# Interface mutations in a minibinder against a Vibrionaceae exonuclease domain-containing protein

The starting design was a 93-residue minibinder that lay against an exonuclease domain-containing protein from Vibrionaceae, using two helices and their adjoining loops. All complexes were modelled and all binding outcomes predicted from them; nothing was measured.

Target sequence: MKPINLENAVILDTETTGLDSNAEIVEISVIEAVSGKVLIDTLVTPVQLIPAEAIAIHGITNRQVSGSPTFPKVFKELAEIVKGRDVMIYNADYDMRLIQQSMKRYGVTVFPFKTQCVMEWYAEFYGEWNEYRGNYKWQSLTNAARQQSIDISDLSAHRAKADCEITRRVILAVNKQLEVMP

Starting binder sequence: GSEEFEELRREHGEDIDELARMLRRIEGPEERRAFEERFERFLEELDIDVPDDFFADSGNYSIKDMLELLMAGGLDPEVALALLQDIFRAHFQ

Here is the predicted structure of the unmutated complex.
Amino acid sequence: MKPINLENAVILDTETTGLDSNAEIVEISVIEAVSGKVLIDTLVTPVQLIPAEAIAIHGITNRQVSGSPTFPKVFKELAEIVKGRDVMIYNADYDMRLIQQSMKRYGVTVFPFKTQCVMEWYAEFYGEWNEYRGNYKWQSLTNAARQQSIDISDLSAHRAKADCEITRRVILAVNKQLEVMP
Amino acid sequence: GSEEFEELRREHGEDIDELARMLRRIEGPEERRAFEERFERFLEELDIDVPDDFFADSGNYSIKDMLELLMAGGLDPEVALALLQDIFRAHFQ
């Protein structure tokens, strides 16, 4: 496997109301991969109420999203930022499904993001084989940070932005190790 | 563990029975693998580890097993039930 090239990359993470075809995005964060500069960090007002089970996971309440931009407004900025760039996402299938269905729900222009799933890349690097499944075991973002001895104490209690930065630090730690391997 | 599941069953038994029927409607190795991957990806988002052998006996895991895994990861029983319902709805949409 090879290092992730960060020179033309951003890192993206979202929080949502759920998992099904009715689910909506309630938080989006995007950072520059090399610098860690925050490009987008916003709550998003959904059409539907955020259900209690989603609030239990990410802590974002209906009161907190009140007055935030709606998805079409945020997506306009997101589309300009990701255009022509590689989009790194920890567990990309999850976030991209929600982005794609939000594009359709709000009638905004659908275009493909150039994505890479950091979770799948990291699983191969870490190399823990699951004999029962016949593949590399996926590692949660928190496990990956611990396994790479990354201090995330400065990032506690935060959601999409914190996860973007943790993902960035995981990529940097792994890239550094891959540069010294024979 | 089982005490929390038995409380769920008393209050939400029809929902648990429906999930069990939905699980039985997953047919063939390709659909079952797709469902299992969806469940695992969601648990990784929640920072909940899936035991290496949880899916080793294809189709031999139960709704109880999945709910107990979610609750062991720190979720309240009713939150775990609602999330599992969401996972099944996502699979069958």
């Amino acid at each position: 496997m090879k290092p992730i090239n960060l020179e033309n990359a951003v890192i993206l993470d979202t929080e949502t109301t759920g998992l099904d075809s009715n689910a909506e995005i309630v938080e989006i964060s995007v950072i520059e991969a090399v610098s860690g500069k925050v490009l987008i960090d916003t709550l998003v007002t959904p059409v539907q109420l955020i259900p209690a089970e989603a609030i239990a996971i990410h802590g974002i309440t209906n009161r907190q999203v009140s007055g935030s931009p709606t998805f079409p407004k945020v997506f306009k900025e997101l589309a300009e930022i990701v255009k022509g760039r590689d989009v790194m996402i920890y567990n990309a299938d999850y976030d991209m499904r929600l982005i794609q269905q939000s594009m359709k729900r709000y009638g905004v222009t659908v275009f493909p993001f150039k994505t890479q799933c950091v979770m799948e890349w990291y699983a191969e690097f870490y190399g823990e084989w699951n004999e029962y499944r016949g593949n590399y075991k996926w590692q949660s973002l928190t496990n990956a940070a611990r396994q790479q001895s990354i201090d995330i104490s400065d990032l506690s209690a935060h959601r999409a932005k914190a996860d973007c930065e943790i993902t960035r630090r995981v990529i940097l730690a792994v890239n550094k190790q891959l540069e010294v391997m024979p | 563990g089982s005490e929390e599941f038995e409380e769920l069953r008393r209050e939400h038994g029809e929902d648990i029975d429906e999930l069990a029927r939905m699980l039985r409607r997953i047919e063939g190795p390709e659909e079952r693998r797709a469902f299992e991957e969806r469940f695992e990806r969601f648990l990784e988002e929640l920072d909940i580890d899936v035991p290496d052998d949880f899916f080793a006996d294809s189709g031999n895991y139960s709704i109880k097993d999945m709910l107990e895994l979610l609750m062991a990861g720190g979720l309240d029983p009713e939150v775990a039930l609602a999330l599992l319902q969401d996972i099944f709805r996502a699979h069958f949409q």

On binder helix 2, R41 hydrogen-bonded to target N91 and formed salt bridges with target D93 and E120, while E37, E40 and E44 lay against target W138. In the following loop, binder D47 and D49 hydrogen-bonded to target S140, T142 and N143. Helix 4 covered target L19, D20, E53, A56 and I57. Each trial mutated the best design so far, called the reference, and was compared with it.

## Trial 1: E to T at position 37, R to Y at position 41, D to L at position 49

These mutations were predicted to weaken binding greatly and were discarded. In the reference, binder E37 touched target W138, R41 paired with two target carboxylates, and D49 hydrogen-bonded to target N143. Tyrosine lacks arginine's charge and leucine has no polar group, but the variant could not be placed reliably, leaving the cause uncertain.

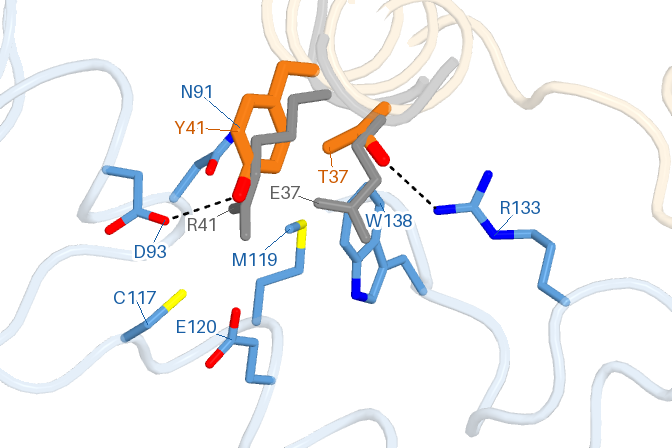
Binder R to Y at position 41 and E to T at position 37 (old side chains gray, new orange), near target N91, D93, E120 and W138 (blue). These views use one predicted model apiece and draw its polar contacts as dashes; the text counts only contacts that most of the models share.

## Trial 2: A to P at position 82, I to V at position 87

The pair gave a better predicted binder, which became the reference. Binder P82 rested on target E53 as alanine had, and V87 packed against target L19, which isoleucine had only grazed. Binder D86 also reached target G18. Helix 4 may have seated more closely, through either mutation or both.

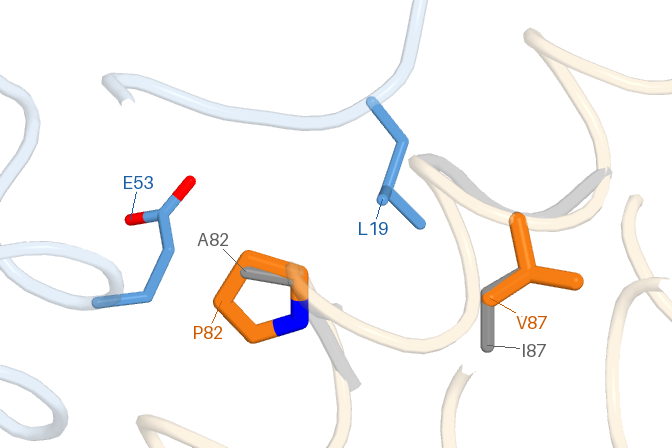
A to P at position 82 and I to V at position 87, with target L19 and E53.

## Trial 3: D to P at position 49, D to Q at position 52, Q to G at position 93

Predicted binding weakened sharply, and the reference stood. Binder D49 and Q93 had hydrogen-bonded to target N143 and S21 respectively, and D52 had formed a salt bridge with target K137. No dependable pose emerged, perhaps because several polar anchors were removed together.

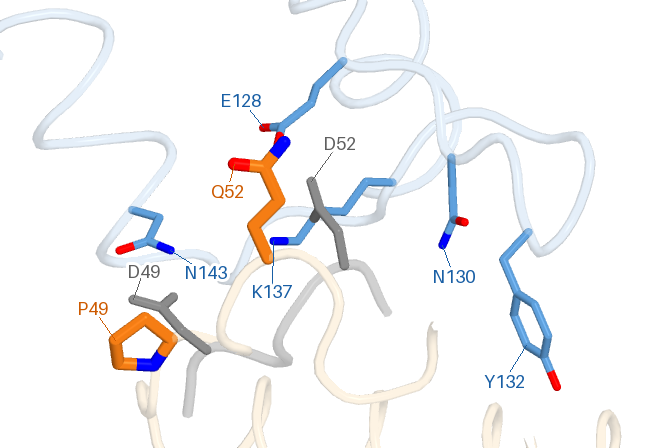
D to Q at position 52 and D to P at position 49, with target Y132, K137 and N143.

## Trial 4: D to E at positions 52 and 86

This variant was a far poorer predicted binder and was dropped. Binder D52 had paired with target K137, and D86 had hydrogen-bonded to the backbone of target L19. Both charges were preserved, suggesting that added length mattered at one site or both, though the model was too uncertain to show how.

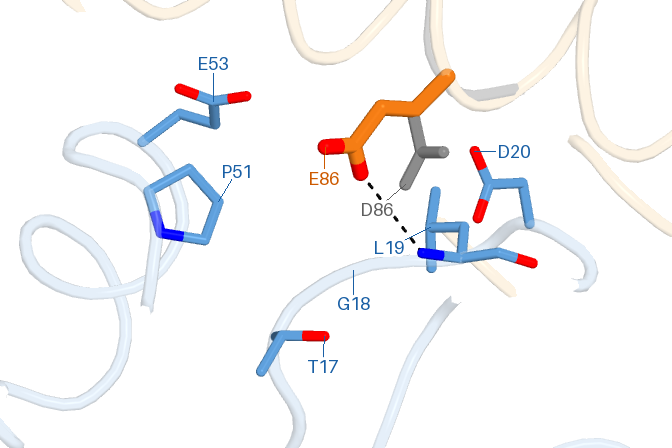
D to E at position 86, with target L19, D20 and E53.

## Trial 5: E to T at position 44, A to I at position 56, D to H at position 86

Together these were predicted to strengthen binding, and all were carried forward. Binder H86 stayed against target L19 and exchanged the backbone hydrogen bond for one to target E53. Removing a negative charge beside target D20 may have helped. Binder T44 met target S140 instead of M119 and W138, and I56 only brushed target Y132, where alanine had packed. No single mutation could be credited.

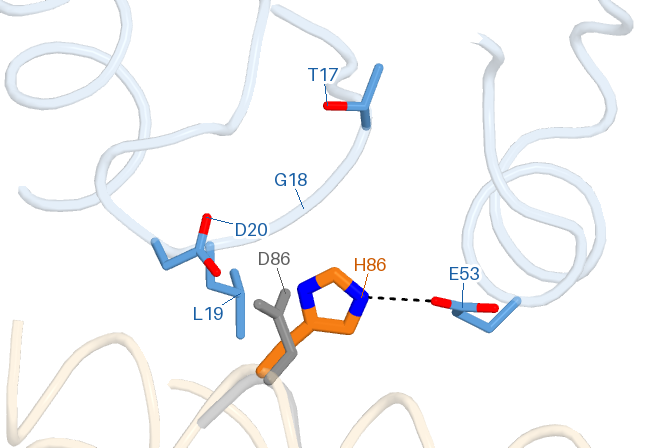
D to H at position 86, with target L19, D20 and E53.

## Trial 6: A to V at position 90

Valine was predicted to weaken binding severely and was rejected. Binder A90 had sat against target L19 and D20, whereas the variant found no reliable placement. A branched side chain was probably too bulky there.

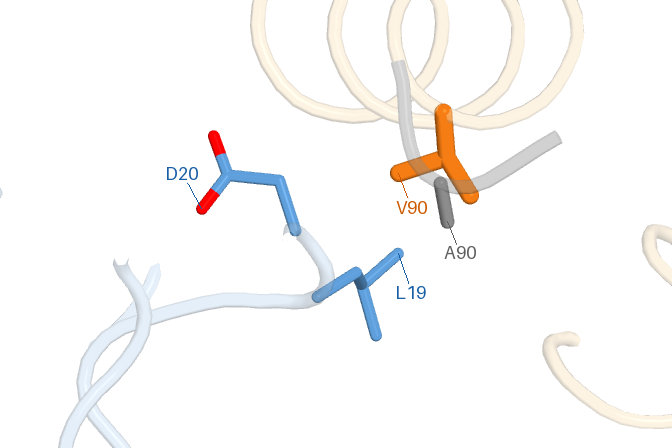
A to V at position 90, with target L19 and D20.

## Trial 7: E to S at position 36, R to W at position 89

The result was a poorer predicted binder, so the reference remained. Binder S36 lost glutamate's hydrogen bond to target Y132, and W89 gave up the salt bridge with target D20. In an altered pose, tryptophan lay on target G18, L19 and A54, which apparently did not compensate.

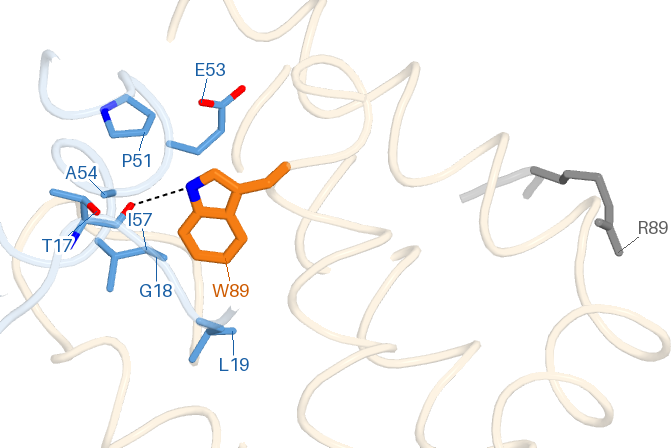
R to W at position 89, with target G18, L19 and A54 and the old binder overlaid on the new pose.

## Trial 8: E to Q at position 37, V to A at position 79

These mutations weakened predicted binding and were not kept. Binder E37 had contacted target W138, and V79 had covered target E53 and A56. The binder shifted, and neither replacement held a lasting contact. Lost nonpolar bulk at position 79 was one plausible cause.

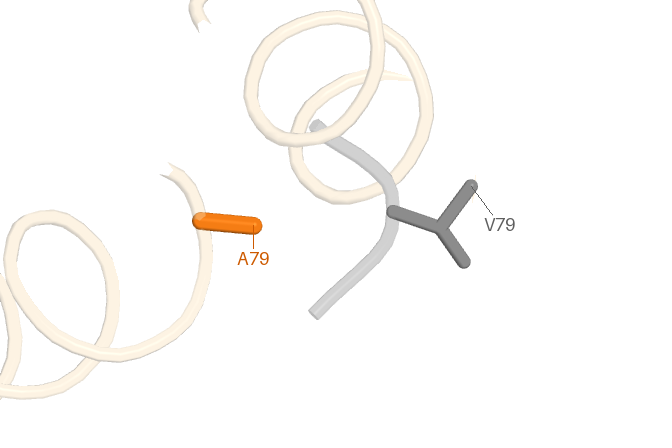
V to A at position 79, with the old binder overlaid on the new pose and no target residue near enough to draw.

## Trial 9: H to Q at position 86

Glutamine was predicted to strengthen binding and entered the reference. Like histidine, binder Q86 packed against target L19 and hydrogen-bonded to target E53, but it also bonded to the L19 backbone. Its neutral amide apparently served both partners without aspartate's repulsion from target D20.

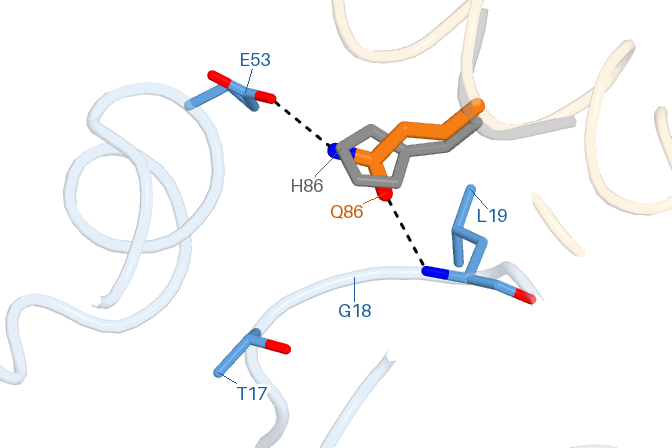
H to Q at position 86, with target L19 and E53.

## Trial 10: F to Y at position 42, E to Y at position 45, Q to K at position 86

Predicted binding was essentially unchanged, and the reference was retained. Binder Y42 kept phenylalanine's contact with target L19. Binder Y45 hydrogen-bonded to target E15 instead of N91 and touched target I57 and H158. Binder K86 left target L19 for the T17 backbone and a salt bridge with E53. Gains and losses may have cancelled.

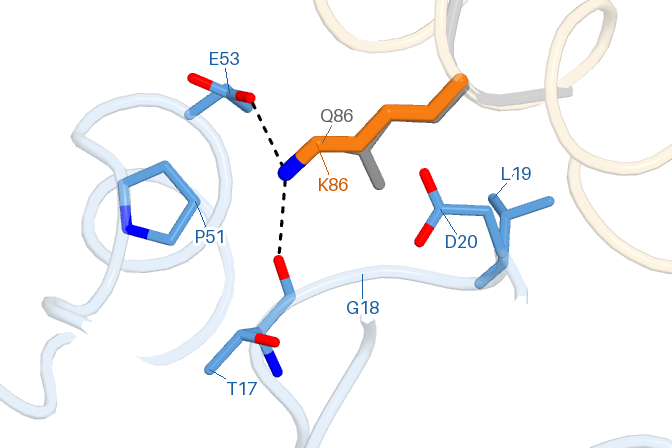
Q to K at position 86, with target T17, L19 and E53.

## Trial 11: E to R at position 45, I to P at position 56, Q to E at position 86

This was a comparable predicted binder and was not adopted. The pose changed, and none of the new residues engaged the target consistently. Binder position 45 lost its hydrogen bond to target N91, and position 86 its bonds to target L19 and E53. These contacts did not explain the even outcome.

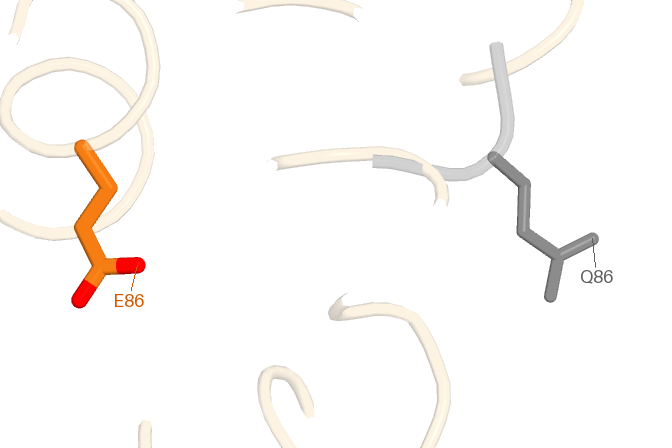
Q to E at position 86, with the old binder overlaid on the new pose and no target residue near enough to draw.

## Trial 12: L to I at position 75, Q to R at position 86

A much poorer predicted binder resulted, and both mutations were dropped. Binder position 75 still only skimmed target I57. Binder R86 left target L19 to touch P51 and pair with E53, while the binder's R89 and D47 lost their bonds to target D20 and S140 respectively. Since lysine had been tolerated in trial 10, arginine's bulk seemed a likelier problem than its charge, although isoleucine could have contributed.

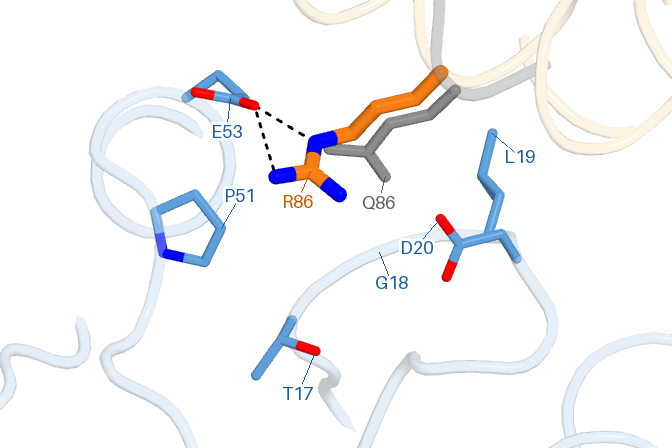
Q to R at position 86, with target L19, P51 and E53.

## Trial 13: D to L at position 49

Alone, this mutation was predicted to weaken binding greatly, and it was discarded. Binder L49 lost aspartate's hydrogen bond to target N143 and found no stable partner as the pose changed. This suggested that D49 anchored the loop, consistent with trials 1 and 3.

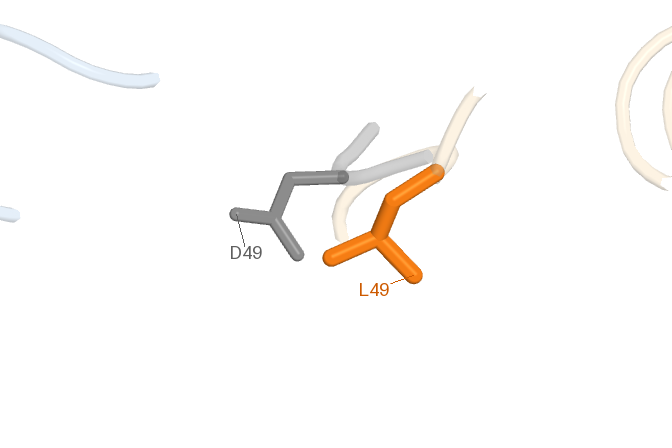
D to L at position 49, with the old binder overlaid on the new pose and no target residue near enough to draw.

## Trial 14: A to E at position 90

Glutamate made a poorer predicted binder, so alanine stayed. Binder E90 gained a salt bridge with target R97 while remaining against target D20. Extra bulk and negative charge beside that aspartate may have outweighed the new pairing.

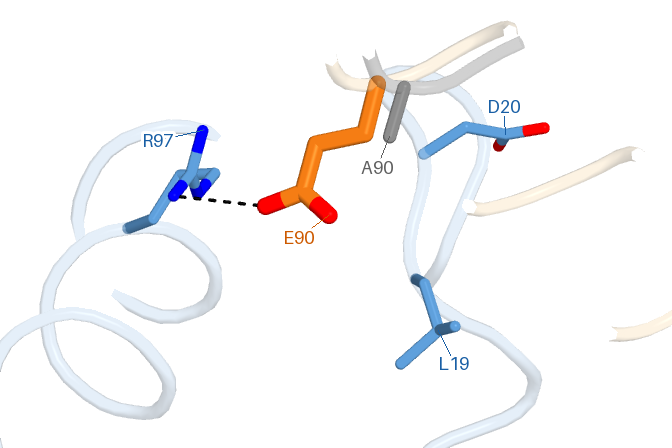
A to E at position 90, with target L19, D20 and R97.

## Trial 15: T to I at position 44, I to T at position 56

The exchange strengthened predicted binding and became the reference. Binder I44 added target W138 to threonine's contacts with M119 and S140, plausibly because a larger nonpolar group suited the methionine and indole ring. Binder T56 made a backbone hydrogen bond to target Y132, which isoleucine had scarcely reached, and R41 regained a backbone bond to target N91. The two mutations' contributions were not separated.

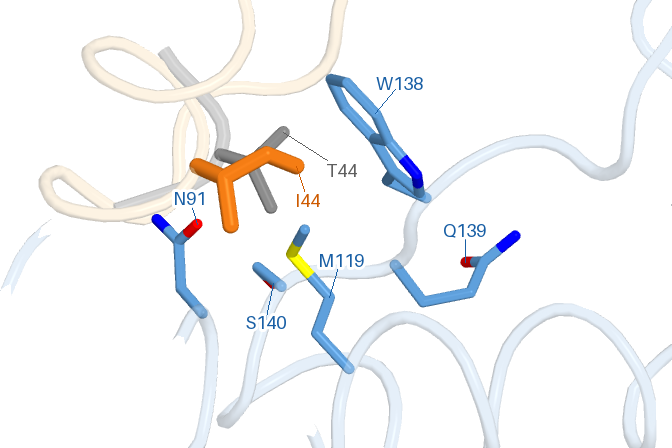
T to I at position 44, with target M119, W138 and S140.

## Trial 16: E to K at position 45, D to N at position 47

The pair was predicted to weaken binding and was not kept. Binder E45 had hydrogen-bonded to target N91, and D47 to target S140 and T142. The binder moved, and neither replacement kept a regular contact. Losing those bonds may have cost more than was gained by relieving repulsion between binder E45 and target D95.

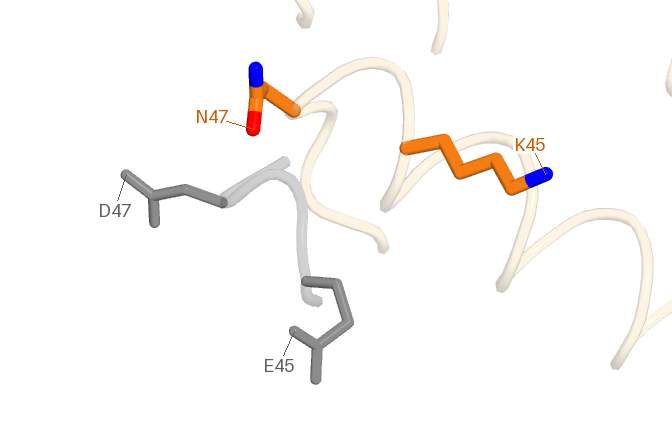
E to K at position 45 and D to N at position 47, with the old binder overlaid on the new pose and no target residue near enough to draw.

## The final design and the target's preferences

The design from trial 15 was the best overall, a far better predicted binder than the start, with a confidently modelled interface. It carried five new residues: I44, T56, P82, Q86 and V87.

Final binder sequence: GSEEFEELRREHGEDIDELARMLRRIEGPEERRAFEERFERFLIELDIDVPDDFFTDSGNYSIKDMLELLMAGGLDPEVALPLLQQVFRAHFQ

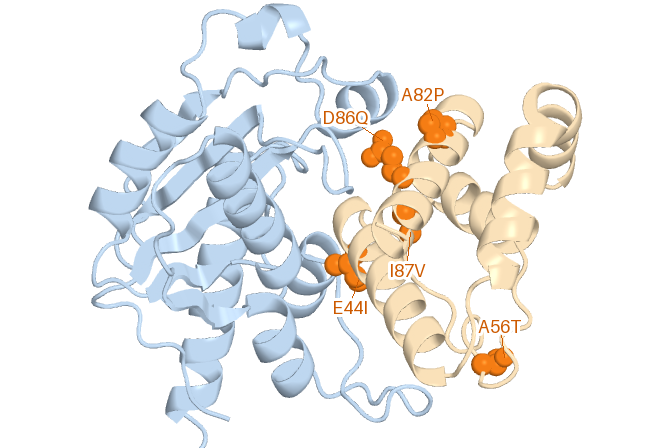
The final complex, with the target pale blue, the binder pale orange and side chains that differ from the start as orange spheres.

Single mutations gave the clearest guidance. The predictions favored a neutral amide at binder position 86, linking target L19 and E53; aspartate at 49, bonding to target N143; and a small alanine at 90, beside target D20.

Less directly, they favored nonpolar I44 against target M119 and W138, T56 beside target Y132, and P82 with V87 on helix 4. They also supported keeping R41 and R89 opposite target carboxylates, D47 at target S140 and T142, and V79 against target E53 and A56, although these were only mutated in combination.

The predictions disfavored a nonpolar replacement for binder D49, branched or acidic side chains at 90 and, less certainly, arginine at 86. A new salt bridge was not enough to improve predicted binding where it came with added bulk or the loss of established hydrogen bonds.